Scientist: The target is a WRKY domain-containing protein from Mesangiospermae, and the sequence may be only one domain of it.
Target: MDPGHRISFRARSAVEVIDDGYKWRKYGKKSVKDSPNPRNYYRCSTEGCMVKKRVQRDCEDPSYVITTYDGVHNHLRPGVHLLPPP
Starting antibody, heavy and light variable domains, each numbered sequentially: VH: QVQLQESGPGLVKPSETLSLTCTVSGYSISYGGYWGWIRQPPGKGLEWIGSIFYDGDTNYNPSLKTRVTISVDTSKNQFSLKLSSVTAADTAVYYCARQHYFEFVSSGATLTFLDIWGQGTMVTVSS VL: QSALTQPPSASGSPGQSVTISCTGTSSNIGRRNYVSWYQQHPGKAPKLMIYEKLGQPSGVPDRFSGSKSGNTASLTVSGLQAEDEADYYCSSHAGSGRLVFGGGTKLTVL

Predicted complex (target, then binder):
């Protein structure tokens, strides 16, 4: 993982987890104080990759999803990419 | 894999309405994102016409806004373009494309781009 | 008129580097809007090549790179090859969910 590297996007999406071309495994879900929307936690499924992703619906406009990436992938994305690599 | 395909008449008479449909396969329009139309007159550059979100929310190029209607039919996984009162200046290759819009939370910076394009369809406006 | 200005042409010899500029205003490129770049060969649909310095789609060679300074974004094609001969377009957010293209640059490989 590249420590301190974090990037967050807002995008309008009907599906909560936007297809970014990587494979993810969910490892957590948290209630967030003063928000009706929980935060879901994912880690990259590629062995040796330490990138994590958090996903939460925007409390001000729930048509938007906020996706936050922690770290930089040490491998290429398979297939077509929806988002720029963090 | 996601594919987009334009369809519609290749010849339209002046003053009539140009009407095109884009069929999306391998991805549901109702998953989100914007669905856009772009045109390119022969030998000229690209011109963005507009886009639609699956719920019907639209954005149009101000220079075309009074003549453009973009619509979506999620049950058929299609979106459409109508351009009214056409003239020879509307002769172009018309593309449909999937459009993304992202806002970076910390900086407020925006990114918009068209990642998947149809092959294009030529529309000629001629008597 | 395009809100983004590109030179109409650019050229280089095989193996060299070529930079194509895309100049906007303080309200688009110079503030918060990232620039995307598209390659178009004759008779083909445009292909997305670059999200500025954020990276590139799969299958795009590393020799294509993007940068920005002030109101000007740049696409650099290093190690120029014959197949790079094409038209190149920049694009940016133009407010209110709208997108605008530059006028295009014809890249010739000498």
């Amino acid at each position: 993982m590249d420590p301190g590297h974090r990037i967050s996007f807002r995008a309008r999406s009907a599906v909560e987890v936007i297809d970014d071309g990587y494979k993810w495994r969910k490892y957590g879900k948290k209630s967030v104080k003063d928000s009706p929307n929980p935060r879901n936690y994912y880690r990259c499924s590629t062995e040796g990759c330490m990138v994590k992703k958090r996903v939460q619906r925007d409390c001000e406009d729930p048509s938007y999803v906020i996706t936050t990436y922690d770290g930089v992938h040490n491998h290429l994305r398979p297939g077509v990419h929806l988002l720029p690599p963090p | 894999q996601v594919q987009l395909q334009e369809s519609g008449p290749g010849l339209v008479k002046p003053s009539e309405t140009l009407s095109l449909t884009c069929t999306v396969s391998g991805y549901s329009i109702s998953y989100g994102g914007y669905w856009g139309w772009i045109r390119q007159p022969p030998g000229k550059g690209l011109e963005w016409i507009g886009s639609i979100f699956y719920d019907g929310d639209t954005n149009y190029n101000p220079s075309l806004k009074t003549r453009v209607t973009i619509s979506v039919d999620t049950s058929k996984n299609q979106f459409s373009l109508k351009l009214s009162s056409v003239t020879a200046a509307d002769t172009a290759v018309y593309y449909c494309a999937r459009q993304h819009y992202f806002e970076f939370v910390s900086s407020g910076a925006t990114l918009t781009f068209l990642d998947i394009w149809g092959q294009g369809t030529m529309v000629t406006v001629s008597s | 008129q395009s809100a983004l200005t590109q030179p109409p042409s650019a050229s280089g010899s095989p193996g060299q580097s070529v930079t194509i500029s895309c100049t906007g205003t303080s309200s688009n490129i110079g503030r918060r809007n990232y620039v995307s770049w598209y390659q178009q060969h004759p008779g083909k649909a445009p292909k997305l090549m670059i999200y500025e310095k954020l990276g590139q789609p799969s299958g795009v060679p590393d020799r294509f790179s993007g940068s920005k300074s002030g109101n000007t974004a740049s696409l650099t094609v290093s190690g120029l090859q014959a197949e790079d001969e094409a038209d190149y377009y920049c694009s940016s957010h133009a407010g209110s969910g709208r997108l605008v293209f530059g006028g295009g640059t014809k890249l010739t490989v000498l």
Nobody has measured an affinity for any of these antibodies; the structures and the binding outcomes are all computed.
The first step pairs two substitutions, heavy H100W in CDR-H3 and light L54W in CDR-L2. H100 packs against the target's L82, and L54 against its P84. Which better describes the variant: a stronger binder than the baseline, or a weaker one?

Colleague: Neither; it is predicted to bind equivalently, so the baseline stays as it is. W100 now packs on L83 and its side chain hydrogen-bonds to the backbone of L82, but W54 loses its hold on P84. My inference is that gain and loss roughly cancel.

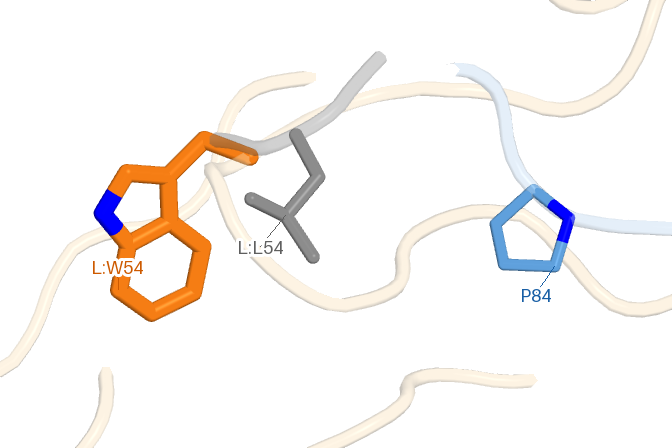
Light L54W near the target's P84, with the old side chain in gray, the new one in orange and the target in blue. Throughout, dashed lines are the polar contacts of just the one model drawn; a bond that most other predictions lack is treated as absent in the text.

Scientist: Next, heavy Y31W in CDR-H1 with heavy V105N in CDR-H3. Y31 pairs backbone to backbone with the target's A14 and V15, bonds to S13 through its backbone, and packs on V15. V105 pairs its backbone with S8 and packs on S8 and F9. If the binder carried both, would its binding get stronger?

Colleague: No, it is predicted to weaken instead, and the baseline is unchanged. Neither new residue is placed confidently, so there are no new contacts to read. Polar asparagine probably suits the greasy surface of F9 less well than valine, though the pair doesn't show which substitution costs more.

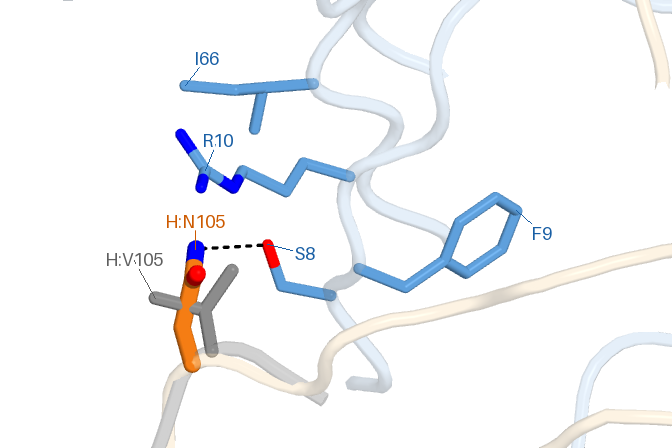
Heavy V105N near the target's S8, F9, R10 and I66.

Scientist: Now heavy F53Y in CDR-H2 and heavy F102L in CDR-H3. F53 packs on the target's R12; F102 packs on F9, A11 and L83. Assume both are introduced. Is binding predicted to drop?

Colleague: No, it's predicted to rise, and both substitutions join the baseline. Y53 still packs on R12, and its side chain also hydrogen-bonds to the backbone of S13. L102 packs on F9 and P84. The hydroxyl that tyrosine adds is a likely contributor, but the two changes arrive together, so neither earns the credit alone.

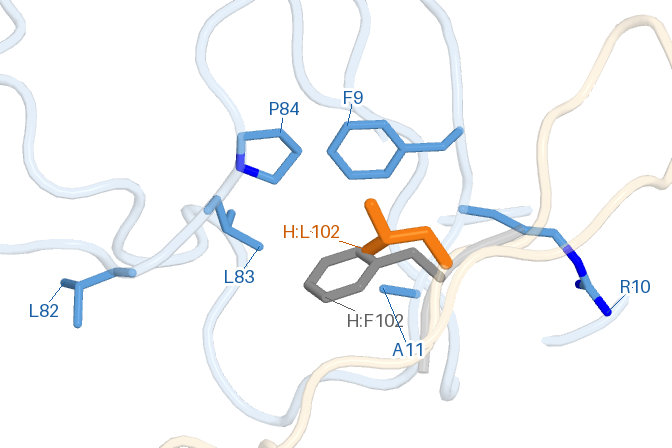
Heavy F102L near the target's F9, R10, A11, L82, L83 and P84.

Scientist: On that new baseline, heavy G33N in CDR-H1 and heavy Y101F in CDR-H3. G33 only just reaches the target's R12, and Y101 is at the fringe of R10 and A11. Judge the variant: does binding drop?

Colleague: No, it is predicted to hold steady, and the baseline stands. N33 and F101 remain as marginal as the residues they replace. Side chains with so little contact probably have little to gain or lose.

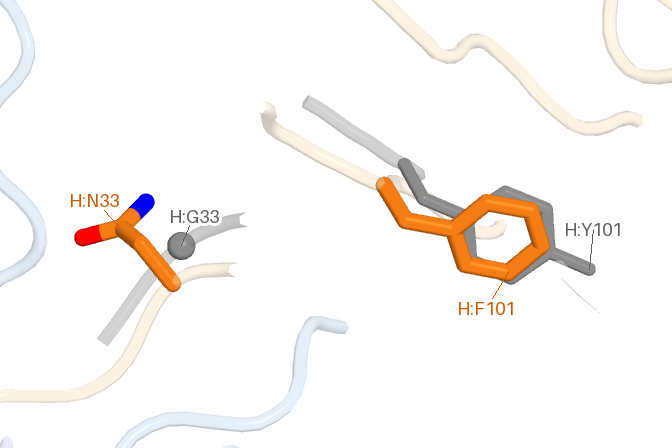
Heavy Y101F and heavy G33N, with no target residue close enough to be drawn.

Scientist: Then heavy Y27H in CDR-H1 and light Y51F, a framework position. Y27 packs on the target's D19. Y51 packs on L83, P84 and P85, and its side chain hydrogen-bonds to R77 and to the backbone of L83. Is this a stronger binder than the baseline, or a weaker one?

Colleague: Neither; the two are predicted to be equivalent, and nothing is carried forward. H27 has no lasting contact with the target. F51 keeps its packing on L83 and P84 but, lacking a hydroxyl, cannot make those side-chain hydrogen bonds. They appear to matter little here.

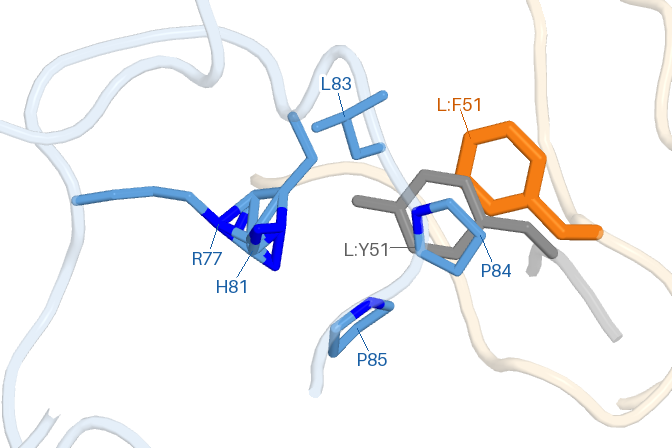
Light Y51F near the target's R77, H81, L83, P84 and P85.

Scientist: Two more in CDR-H3: heavy R98Q and heavy D115G. R98 lies loosely near the target's D19, H81 and L82, while D115 packs on L82. Would binding get stronger with both?

Colleague: Yes, it is predicted to get stronger, and the baseline now includes both. The contacts don't explain it: Q98 grazes L82, G115 touches nothing steadily, and Y27 and F113 each lose a contact. One guess is that removing two charges beside greasy L82 helps, but the substitutions aren't separated.

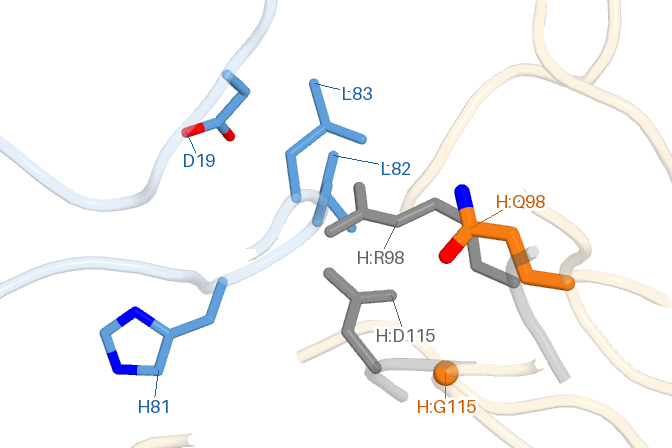
Heavy R98Q and heavy D115G near the target's D19, H81, L82 and L83.

Scientist: With those in place, heavy Y54F in CDR-H2 and heavy V105A in CDR-H3. Y54 packs on the target's A14; V105 still pairs with the backbone of S8 and packs on S8 and F9. Is binding predicted to drop?

Colleague: No, it's predicted to stay level, and the baseline is kept. F54 packs on A14 just as the tyrosine does. A105 merely brushes S8, yet alanine is at least small and nonpolar, which may be why this spot puts up with it.

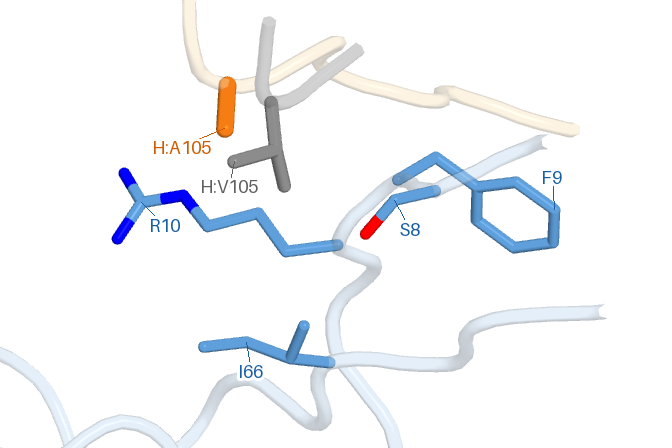
Heavy V105A near the target's S8, F9, R10 and I66.

Scientist: Over to the light chain: Y51F again, with S58G in CDR-L2. In this baseline Y51 packs on the target's P84, and S58 sits at the edge of R77. Does binding drop?

Colleague: No, it is predicted to hold steady, with no change to the baseline. F51 moves its packing to R77, G58 pairs backbone to backbone with G79, and light L54 loses I7 and P84. The light chain seems able to trade one modest contact for another.

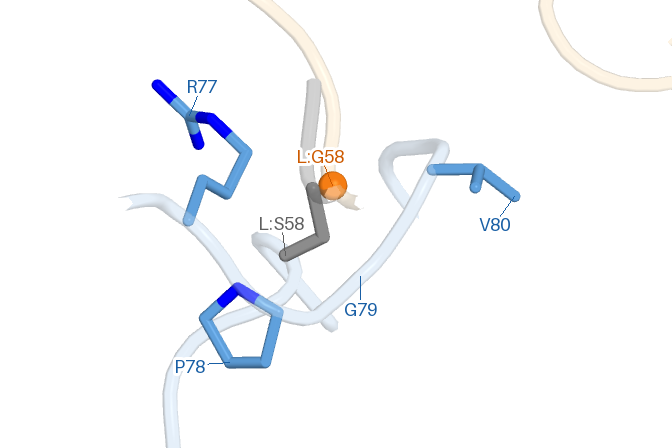
Light S58G near the target's R77, P78, G79 and V80, with the old binder laid onto the new pose.

Scientist: Next, heavy Y53K and light L54V. Y53 packs on the target's R12 and bonds to the backbone of S13; L54 packs on I7 and P84. Stronger than the baseline, or weaker?

Colleague: A weaker one, by a large predicted margin, so the baseline remains. Neither new side chain is confidently placed. Lysine puts a positive charge where the target already has R12, and repulsion is a plausible reason, though L54V is present too.

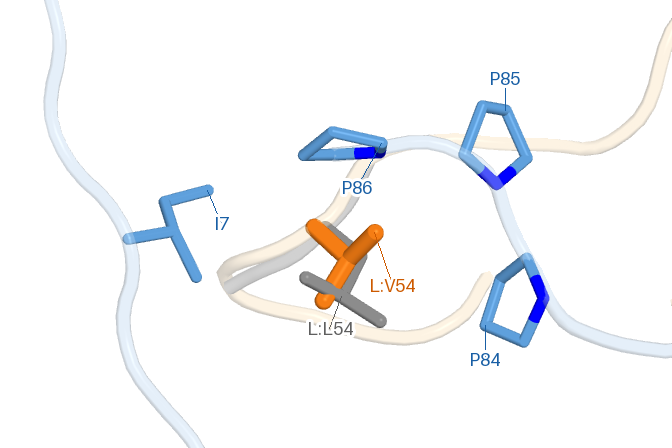
Light L54V near the target's I7, P84, P85 and P86, with the variant laid onto the earlier design's pose.

Scientist: The same two positions, now as heavy Y53R and light L54R, starting from the same contacts. Would binding get stronger?

Colleague: No, it is predicted to weaken greatly, and the baseline holds. Again the model can't settle either residue. Arginine at 53 raises the same likely charge conflict with R12, and a second arginine replaces a greasy leucine beside I7 and P84. Their shares can't be divided.

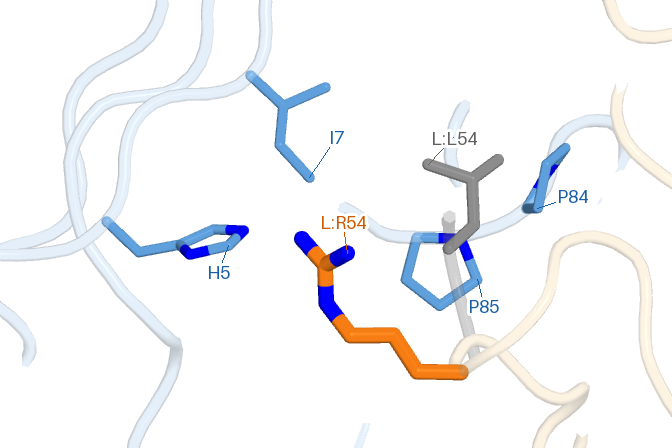
Light L54R near the target's H5, I7, P84 and P85, with the variant laid onto the earlier design's pose.

Scientist: Now heavy D57Y in CDR-H2 with heavy I116V in CDR-H3. D57 forms a salt bridge with the target's R12, and I116 is only marginally in reach of H81 and L82. Is binding predicted to drop?

Colleague: Yes, it's predicted to drop, and the baseline is retained. Y57 hardly meets R12, heavy Y34 loses its hydrogen bond to that arginine, and V116 has no steady contact. Losing the negative charge opposite R12 is the likeliest reason.

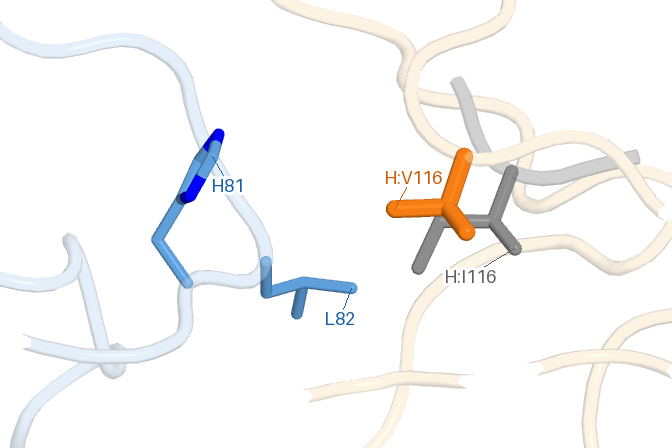
Heavy I116V near the target's H81 and L82.

Scientist: What about a substitution that keeps the charge, heavy D57E, joined by heavy L102I? D57 bridges to R12 and L102 packs on the target's F9. Does binding drop?

Colleague: Yes, it is predicted to drop, leaving the baseline in place. Yet E57 keeps the salt bridge and I102 still packs on F9, so the listed contacts don't account for the loss. Perhaps the site is sensitive to side-chain size or shape at one of these positions.

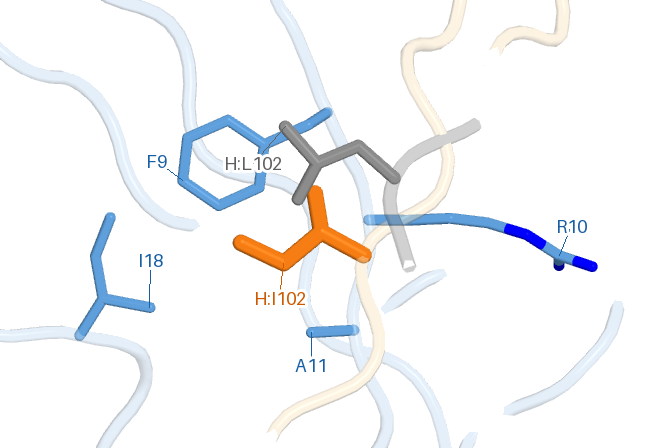
Heavy L102I near the target's F9, R10, A11 and I18.

Scientist: Then heavy F113Y in CDR-H3, with light L54V once more. F113 packs on the target's P84, and L54 on I7 and P84. Stronger or weaker than the baseline?

Colleague: Neither; equivalent binding is predicted, and the baseline stays. Y113 still packs on P84, and V54 on P84 and P85. Both swaps preserve the general character of the side chain, which probably explains the tolerance. It also makes L54V a less likely culprit in the earlier pairing with Y53K.

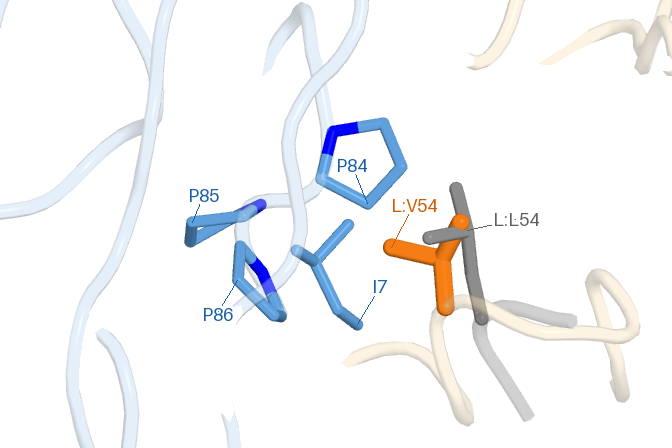
Light L54V near the target's I7, P84, P85 and P86.

Scientist: Back to CDR-H3 for heavy L102Y and heavy F104K. L102 packs on the target's F9, and F104 on I7 and F9. Would the pair strengthen binding?

Colleague: No, it is predicted to weaken it, and the baseline carries on. Y102 actually gains: it packs on F9, A11, L83 and P84 and hydrogen-bonds to the backbone of L82. K104, however, only skims S8 and F9. A charged lysine replacing a greasy ring beside I7 and F9 is the probable cost.

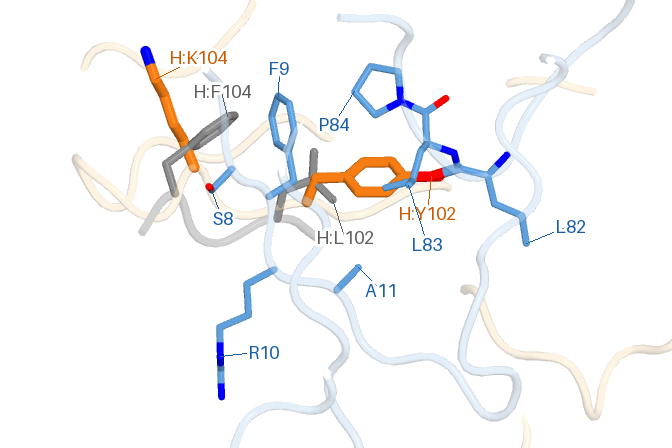
Heavy L102Y and heavy F104K near the target's S8, F9, R10, A11, L82, L83 and P84.

Scientist: Now heavy Y31N with heavy D57G. Y31 pairs its backbone with the target's A14 and V15 and packs on V15; D57 holds its salt bridge to R12. Is binding predicted to drop?

Colleague: Yes, and by a lot, so the baseline is untouched. The whole pose shifts. N31 is left at the margins of S13, A14 and V15, and G57 has no steady contact. Losing an aromatic ring and a negative charge together plausibly loosens this side, but the shares stay unknown.

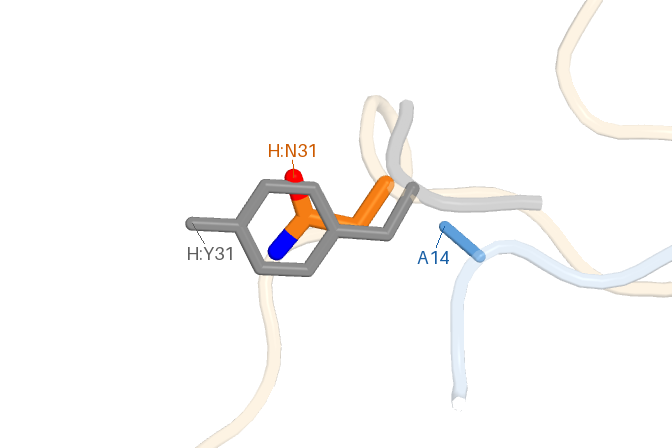
Heavy Y31N near the target's A14, with the old binder laid onto the new pose.

Scientist: Next, heavy L102V and heavy V105G. L102 packs on F9, and V105 pairs with S8 and packs on S8 and F9. Does binding drop?

Colleague: Yes, it is predicted to fall sharply, and the baseline is kept. Neither residue has a trustworthy position in the model. Both changes shrink greasy side chains facing F9, which probably leaves that surface poorly covered.

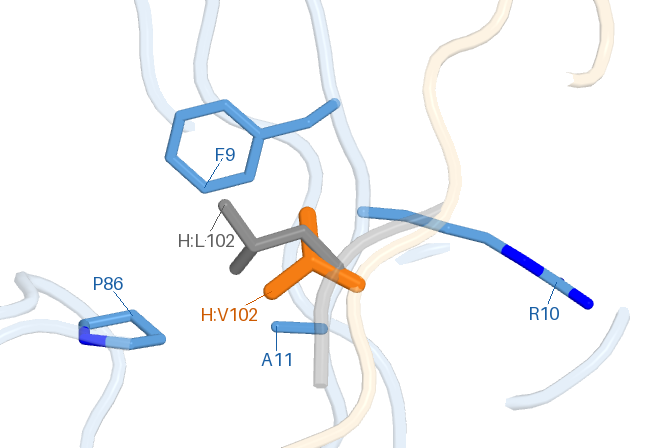
Heavy L102V near the target's F9, R10, A11 and P86.

Scientist: And heavy S106D with heavy F113S, both in CDR-H3. S106 has no steady contact, while F113 packs on the target's P84. Stronger than the baseline, or weaker?

Colleague: A stronger one, by prediction, and both become part of the baseline. The contacts offer no reason: D106 and S113 touch nothing steadily, and heavy E103 loses its packing on R10. At least F113's packing on P84 looks dispensable in this pairing.

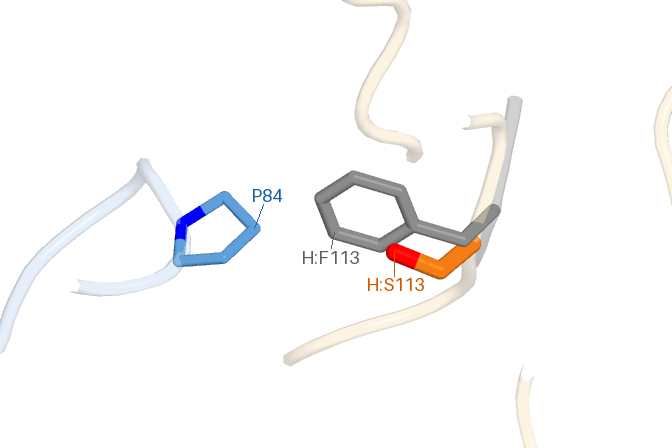
Heavy F113S near the target's P84.

Scientist: So which design ranks best overall?

Colleague: This last one, with heavy F53Y, R98Q, F102L, S106D, F113S and D115G and an unchanged light chain. It is predicted to bind far better than the start, with moderate confidence in its modelled interface.
Best design, heavy and light variable domains: VH: QVQLQESGPGLVKPSETLSLTCTVSGYSISYGGYWGWIRQPPGKGLEWIGSIYYDGDTNYNPSLKTRVTISVDTSKNQFSLKLSSVTAADTAVYYCAQQHYLEFVDSGATLTSLGIWGQGTMVTVSS VL: QSALTQPPSASGSPGQSVTISCTGTSSNIGRRNYVSWYQQHPGKAPKLMIYEKLGQPSGVPDRFSGSKSGNTASLTVSGLQAEDEADYYCSSHAGSGRLVFGGGTKLTVL

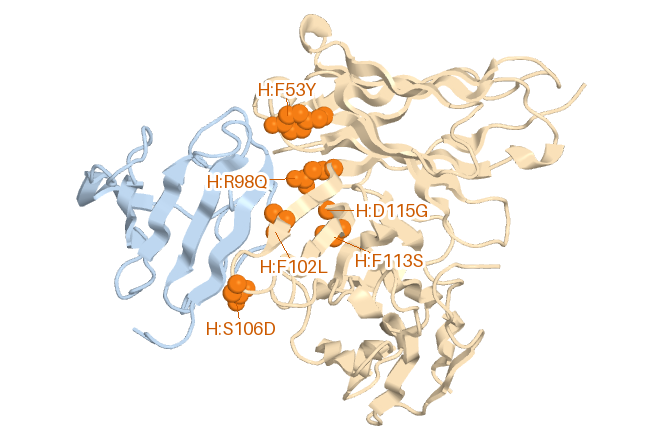
The whole final complex, target in pale blue and binder in pale orange, with the side chains that differ from the start as orange spheres.

Scientist: What does this target want from a binder, then?

Colleague: The predictions favor negative charge facing the target's R12. Heavy D55 and D57 both bridge to it, and every replacement tried at 57 ranks lower, even glutamate, though always with a partner substitution. Heavy 53 favors tyrosine, which packs on R12 and bonds to the backbone of S13; lysine and arginine there are best avoided.

Along I7, S8 and F9, they favor greasy side chains: leucine at heavy 102, phenylalanine at 104 and valine at 105. Alanine at 105 holds level, while asparagine and glycine appear only in weaker pairs. Heavy Y31, paired with A14 and V15, also looks worth keeping, since both variants with it replaced fall.

The stretch from L82 to P84 is more forgiving. Heavy 100 and 113 and light 51 and 54 all accept some changes, but arginine at light 54 appears only in a much weaker pair. And a contact lost isn't always binding lost: two of the predicted gains come with fewer contacts, for reasons the models don't show.